# Exploring a minibinder's interface with a DUF3168 protein

The target is a bacterial DUF3168 domain-containing protein. Its binding site lies mostly on strands, where hydrophobic side chains mix with glutamates, and extends onto a helical segment.

Target sequence: MDIRAYIEEKTGLPTAEVAFPNEQKLPYVIILDNTGEDGDDYHAQLLSHELAVEFYAQRIDPRNEKKLEDIFKKQKWKVKKARTWIKSEGMFETIYETNFIEKR

Starting minibinder, 78 residues: MTEVEEEALKVARELLEKNPDNKKEVLEIFDKVLATPNPDSDSVREAFRKKGLGTLNKPIPRALLKYIQKALKELLSQ

Predicted complex (target, then binder):
């Protein structure tokens, strides 16, 4: 599953892994998907995901938060949500964190 | 190495390059900030500012901070 592309398709929000190459206009999404492999030589690899989805917006944006949260619900990801005002940038950072296993 | 780990290493190197005489203090800031309940980019930037250290001119994604801390520990353990 290409998580970046899926989020961008379902929300219509600009979405990048880790960072955009240039300054990005709000609102946008950054994902941090740190993966690790587990398994052995005789069985399919298991891919662990430590996933953070970080939503940036100038104001609290319930419509786009709902679009993201609907994705997480459909995927059955149990997310921890936190919203922080980034004073230096004048924007909200809403982070959704989850861990899951992908069978390859 | 994952893209997250590569970006964290890149940011860690940049912070050390900006603070060549105070490398241990860079790591100490990340240790202190990540020990708090709600670490974020502003907490890091303010701690750097208070110590007169150079920081980045862009926000650091909140979830990247722990990976930067790990990268700093690895770089300074050499």
């Amino acid at each position: 599953m290409d998580i970046r592309a899926y989020i961008e398709e379902k929300t219509g929000l600009p979405t990048a892994e880790v960072a955009f190459p240039n300054e990005q206009k709000l609102p946008y999404v950054i994902i941090l998907d740190n993966t690790g492999e587990d398994g052995d030589d005789y069985h399919a690899q298991l891919l662990s995901h430590e996933l953070a989805v970080e939503f940036y917006a100038q104001r609290i944006d319930p419509r786009n938060e709902k679009k993201l949260e609907d994705i997480f619900k459909k995927q059955k990801w149990k997310v921890k949500k936190a919203r922080t005002w980034i004073k230096s940038e004048g924007m909200f950072e809403t982070i959704y964190e989850t861990n899951f296993i992908e069978k390859r | 190495m994952t893209e997250v780990e590569e970006e964290a290493l890149k940011v860690a190197r940049e912070l050390l390059e900006k603070n060549p005489d105070n490398k241990k203090e860079v790591l100490e800031i990340f240790d202190k900030v990540l020990a708090t309940p709600n670490p974020d980019s502003d907490s890091v930037r303010e701690a750097f500012r208070k110590k007169g250290l150079g920081t980045l001119n862009k926000p650091i994604p909140r979830a990247l901070l722990k990976y930067i801390q790990k990268a700093l520990k690895e770089l300074l353990s050499q």

All structures and binding outcomes here come from computation, not experiment. Each candidate is made from and compared with the reference, the best design so far.

## V4I

In helix 1, binder V4 rests against target L32, D33 and N34. Does a slightly larger side chain help?

The ranking is essentially unchanged, so the reference stays. Isoleucine still meets L32 and N34, and contacts gained and lost elsewhere may cancel out.

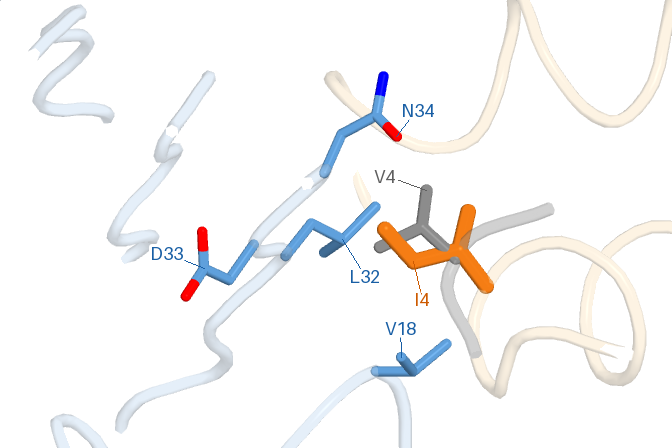
V4I, with the old side chain gray, the new one orange and target V18, L32, D33 and N34 blue. The close-ups each come from a single predicted structure, whose polar contacts are dashed; the text follows the consensus of the predictions, so the two can differ.

## R62K

Binder R62, in helix 4, touches target I95 and hydrogen-bonds to T84, while its backbone bonds to E54 and E93. Can lysine stand in?

Predicted affinity is far lower, and the binder cannot be placed reliably. Positive charge alone appears insufficient here.

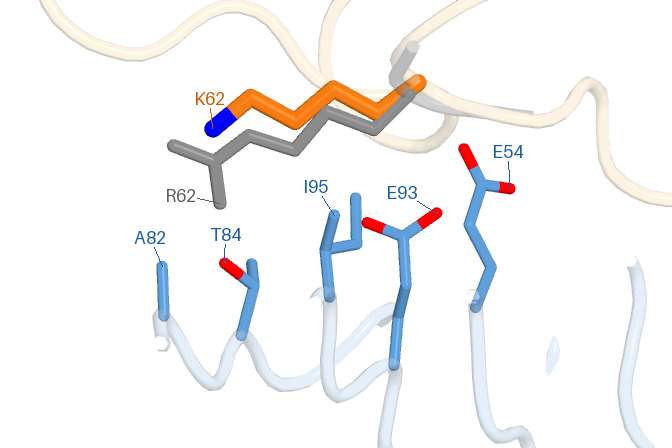
R62K beside target E54, T84, E93 and I95.

## E5Y

Binder E5, in helix 1, only grazes target N34. What does an aromatic ring do here?

This candidate ranks worse. Tyrosine finds no lasting partner, and binder V4 loses contact with N34, which may account for the decline.

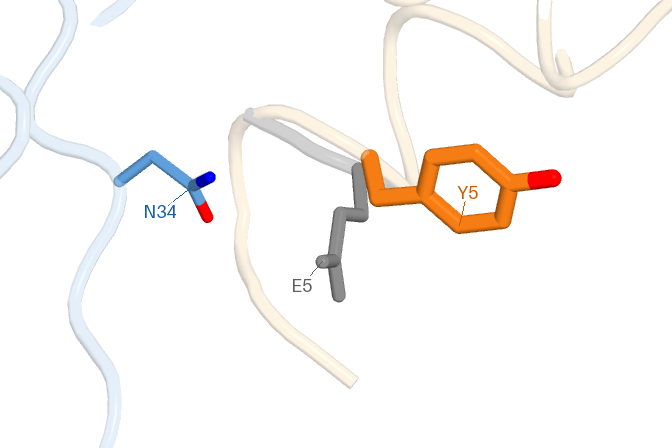
E5Y near target N34.

## A63M

The backbone of binder A63, in helix 4, hydrogen-bonds to target E54. Would a longer side chain be useful?

It ranks far worse. Methionine reaches target L32, N34, E50 and A52, but hydrogen bonds to target K87 and E93 disappear, suggesting that its bulk shifts the binder.

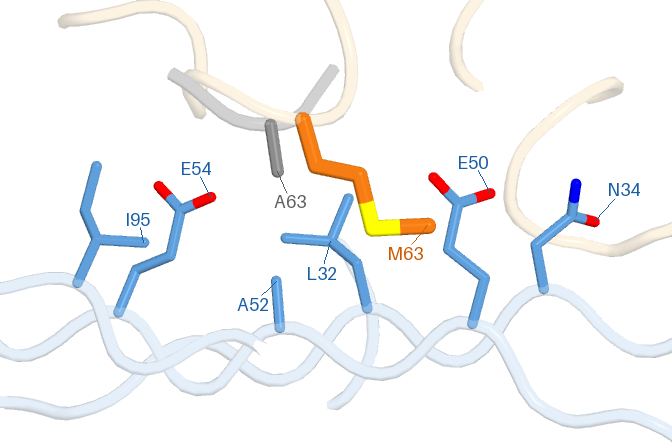
A63M among target L32, N34, E50, A52 and E54.

## V4D

What happens when aspartate replaces binder V4 against target L32, D33 and N34?

Predicted affinity falls steeply, with no dependable binding arrangement. Since isoleucine is tolerated, the likely problem is a charge placed where nonpolar packing is needed, beside the acidic D33.

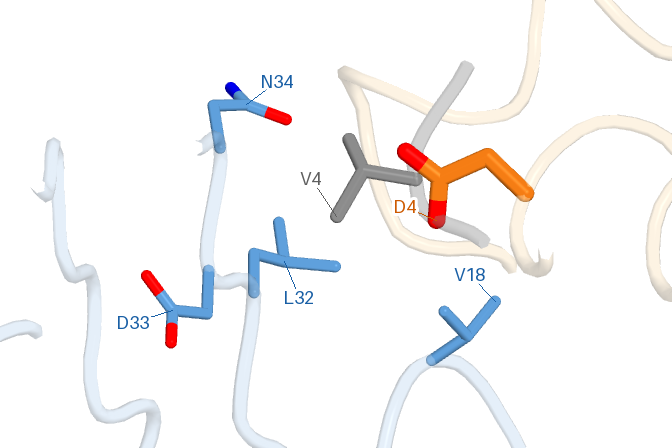
V4D beside target L32, D33 and N34.

## R62F

Binder R62 lies against target I95 and bonds to T84, E54 and E93. How does phenylalanine compare?

The candidate ranks worse. Contacts with I95 and E54 survive, but the T84 and E93 bonds go, and new contacts elsewhere apparently fail to compensate.

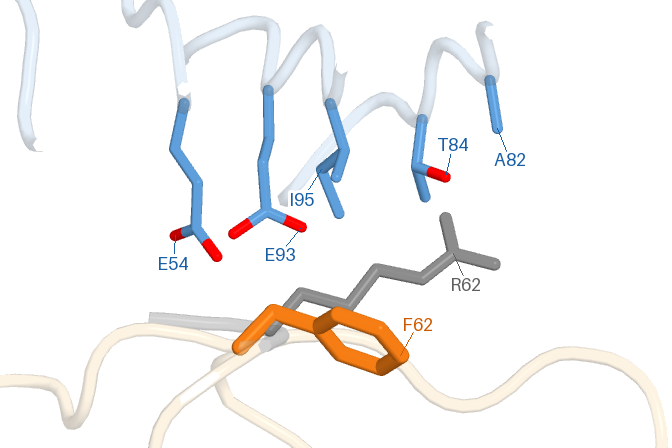
R62F with target E54, T84, E93 and I95.

## R62H

Histidine offers a smaller, polar ring. Can it take the place of binder R62 beside target T84 and I95?

Predicted affinity is lower. Both backbone bonds and the I95 contact remain, so the cost may come from losing the side-chain bond to T84 without a replacement.

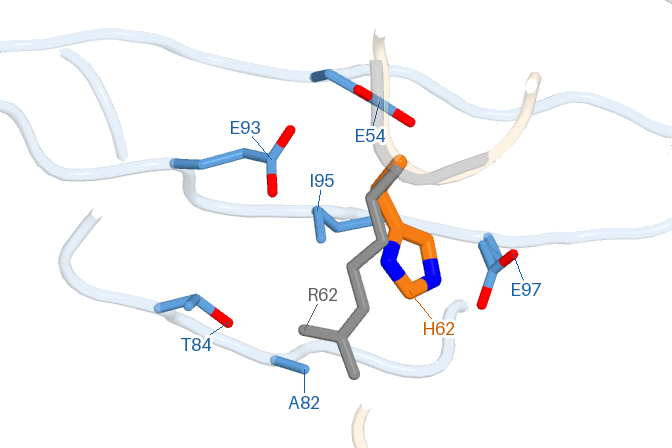
R62H with target E54, T84, E93 and I95.

## D42S

In helix 3, binder D42 touches target I86 and hydrogen-bonds to S88 and the backbone of K87 and S88. Is serine's hydroxyl enough?

This substitution ranks far worse and leaves the binder's placement uncertain. A short, neutral side chain probably cannot reproduce the carboxylate's network of bonds.

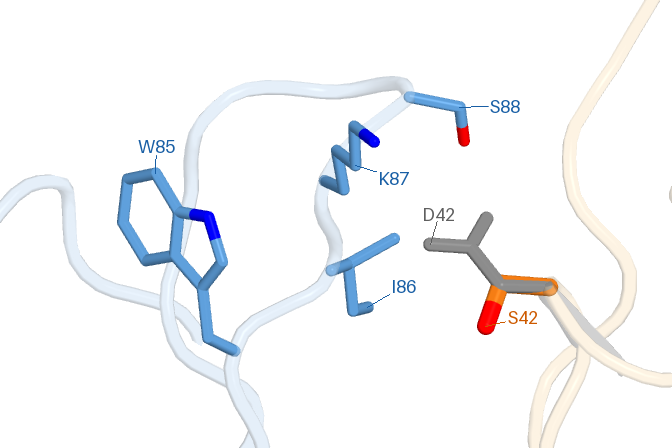
D42S, overlaid on the reference's pose, near target I86, K87 and S88.

## N57L

Binder N57 sits in a loop and just brushes target E89. How does a hydrophobic residue fare at this edge?

Leucine ranks worse. It makes no steady contact with the target, and the contacts do not explain the drop.

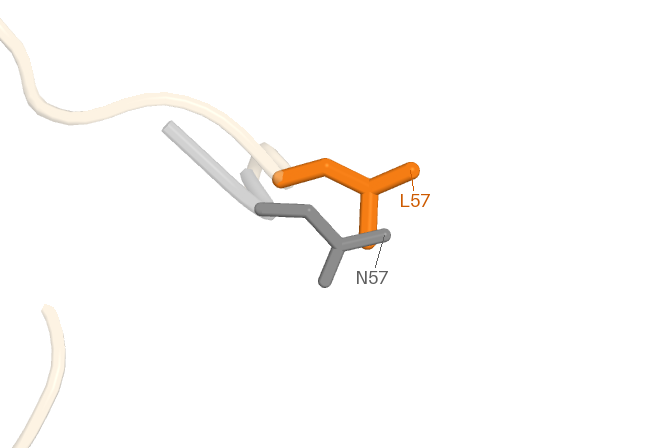
N57L, with no target residue close enough to draw.

## D42I

Binder D42 combines packing against target I86 with bonds to K87 and S88. What if its side chain becomes nonpolar?

Predicted affinity is much lower, and no convincing complex emerges. Isoleucine's side chain cannot accept hydrogen bonds, which probably outweighs any packing it offers.

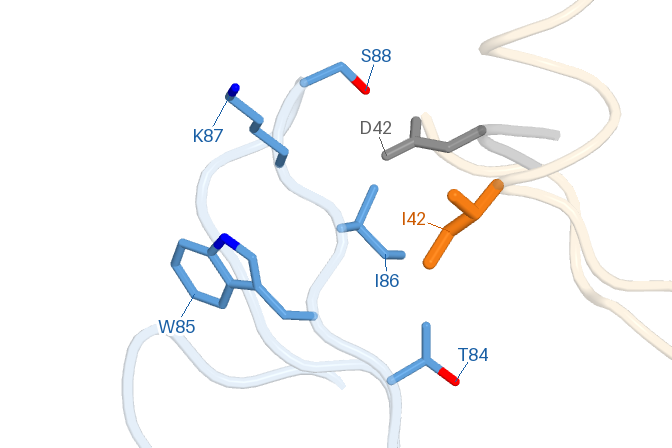
D42I near target I86, K87 and S88.

## Y67Q

Binder Y67, in helix 4, leans on target N34 and hydrogen-bonds to E50. Can glutamine do both jobs?

The candidate ranks far worse and has no well-defined docking position. Glutamine can form hydrogen bonds, so the ring's reach and flat surface may be what is missing.

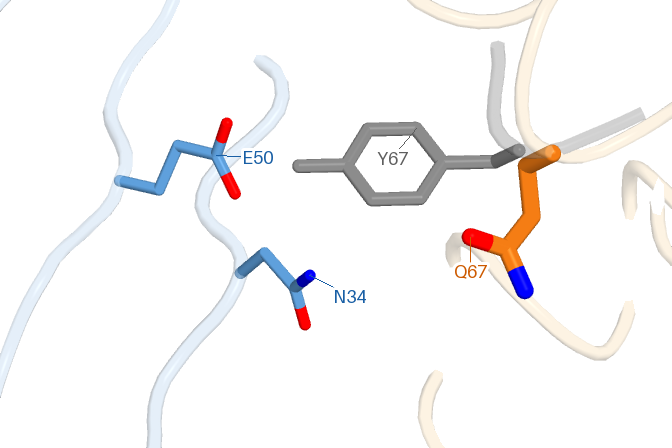
Y67Q beside target N34 and E50.

## A63G

Binder A63 engages target E54 through its backbone. What follows from removing its methyl group?

Predicted affinity is higher, and A63G joins the reference. The E54 bond persists, and no new contact explains the gain. Together with the methionine result, this suggests that space here is tight.

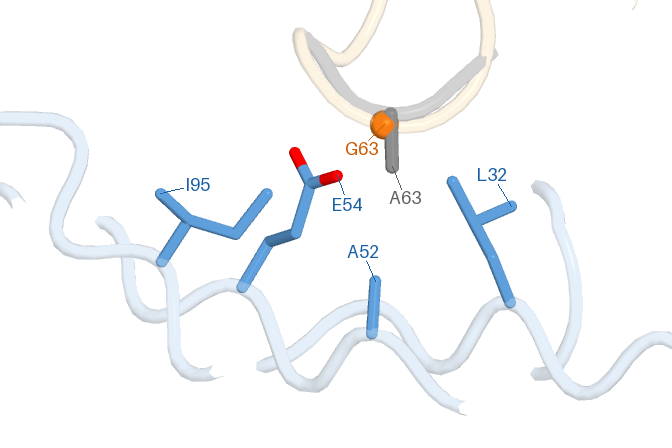
A63G near target L32, A52, E54 and I95.

## P59V

Binder P59, in a loop, nestles against target E89 and M91. Does exchanging it for valine matter?

The two rank about equally, so the reference keeps proline. Valine touches the same pair, implying that proline's rigid ring is dispensable.

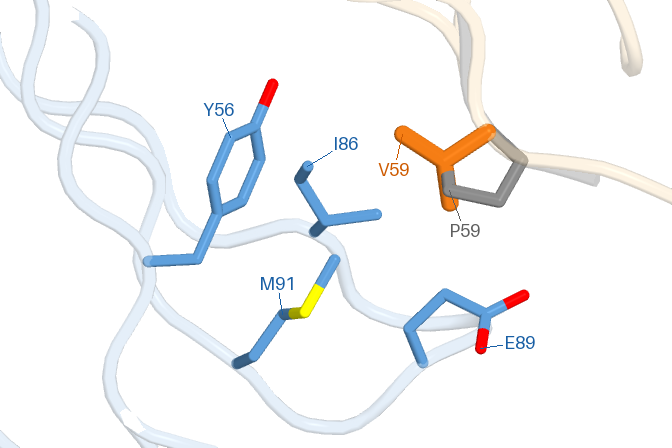
P59V with target Y56, I86, E89 and M91.

## P61D

Binder loop residue P61 skims target V18, L32, E54, Y56 and E93. Does such a position accept aspartate?

It ranks far worse, with no trustworthy placement. Repulsion from the two glutamates is a plausible cause, as is losing proline's constraint on the loop.

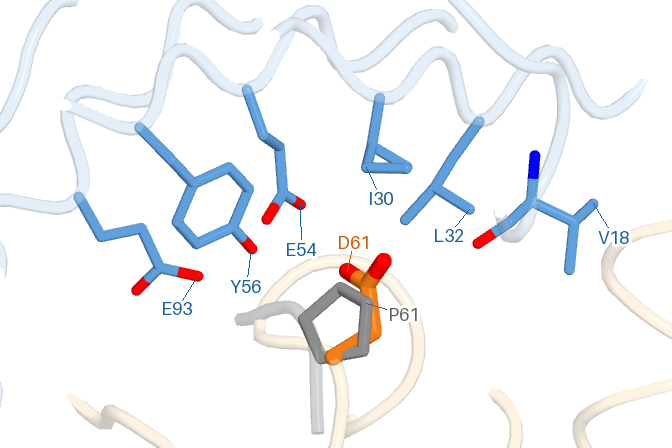
P61D, overlaid on the reference's pose, near target L32, E54, Y56 and E93.

## D42L

Leucine branches at the same carbon as aspartate. Can it replace binder D42 against target I86, K87 and S88?

Predicted affinity drops sharply, and the binding geometry becomes uncertain. As with serine and isoleucine, the missing carboxylate is the likely reason.

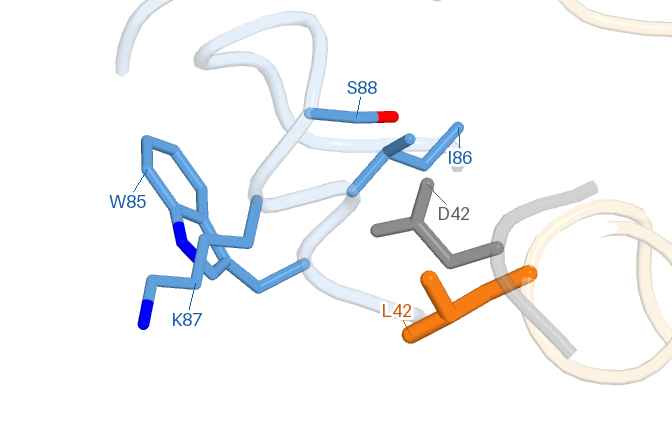
D42L near target I86, K87 and S88.

## P59H

How does a polar ring perform where binder P59 meets target E89 and M91?

This candidate ranks better, making A63G+P59H the reference. Histidine keeps both contacts, adds packing with target Y56 and I86, and hydrogen-bonds to Y56 and E93. Binder D40 also reaches I86. These additions, which valine lacks, probably explain the gain.

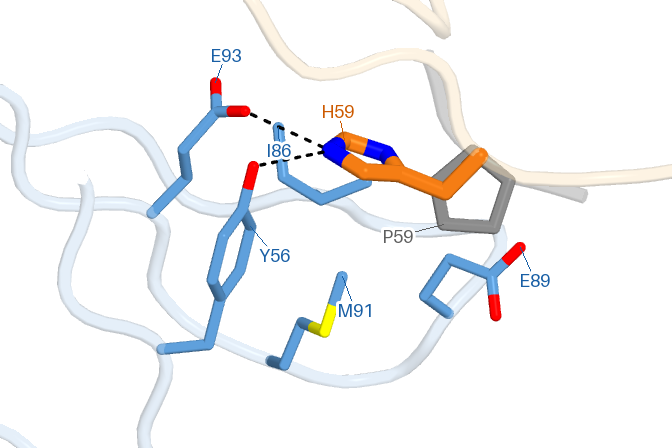
P59H among target Y56, I86, E89, M91 and E93.

## L64I

Binder L64, in helix 4, sits against target L32. Is its isomer interchangeable with it?

Isoleucine ranks far worse. It scarcely reaches L32, although binder R62 gains a salt bridge to target E93. Branching closer to the backbone may spoil the fit or strain the helix.

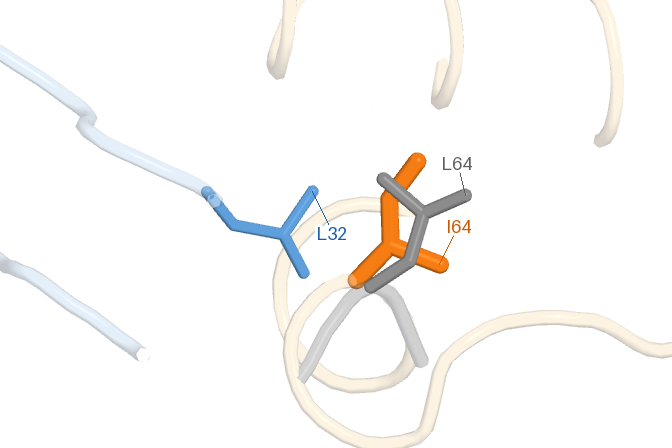
L64I beside target L32.

## R62Y

In the current reference, binder R62 touches target I95 and makes backbone bonds to E54 and E93, but no longer bonds to T84. What does tyrosine change?

Predicted affinity is higher, and R62Y is carried forward. Tyrosine preserves those contacts while packing against and hydrogen-bonding to target E97. Its hydroxyl plausibly reaches a partner that phenylalanine and histidine miss, though those candidates come from an earlier reference.

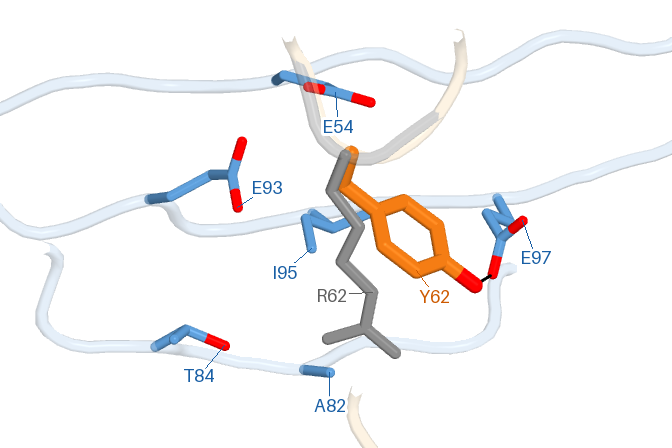
R62Y with target E54, E93, I95 and E97.

## P59H+R62Y+A63G

The best design carries these three substitutions. It ranks far better than the start, and its interface is predicted with confidence.

Final sequence: MTEVEEEALKVARELLEKNPDNKKEVLEIFDKVLATPNPDSDSVREAFRKKGLGTLNKHIPYGLLKYIQKALKELLSQ

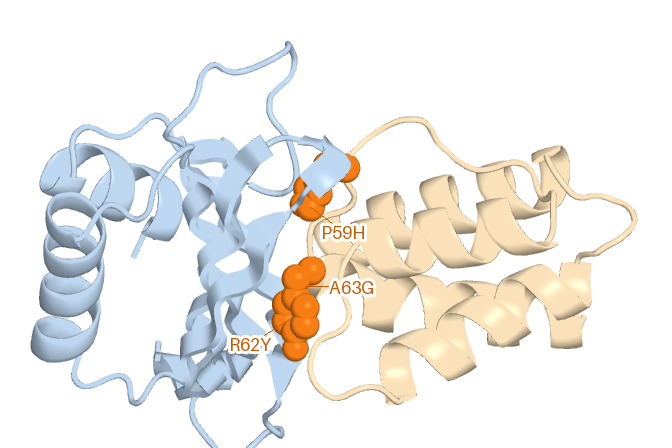
The final complex, with the target pale blue, the binder pale orange and the changes P59H+R62Y+A63G as orange spheres.

The predictions favor a binder that fits closely over the target's strands and offers hydrogen bonds to its glutamates. Histidine at binder position 59 engages target Y56 and E93, tyrosine at 62 spans target I95 and E97, and glycine at 63 bonds to target E54 with minimal bulk.

Around this center, they favor keeping binder D42 for the target's K87 and S88, binder L64 for target L32, and binder Y67 for target N34 and E50, along with valine or isoleucine at position 4. Changes to avoid in the binder are aspartate at 4 or 61, bulk at 63, isoleucine at 64, glutamine at 67, loss of the carboxylate at 42, and lysine, phenylalanine or histidine at 62. At the margins, tyrosine at 5 and leucine at 57 also lower predicted affinity.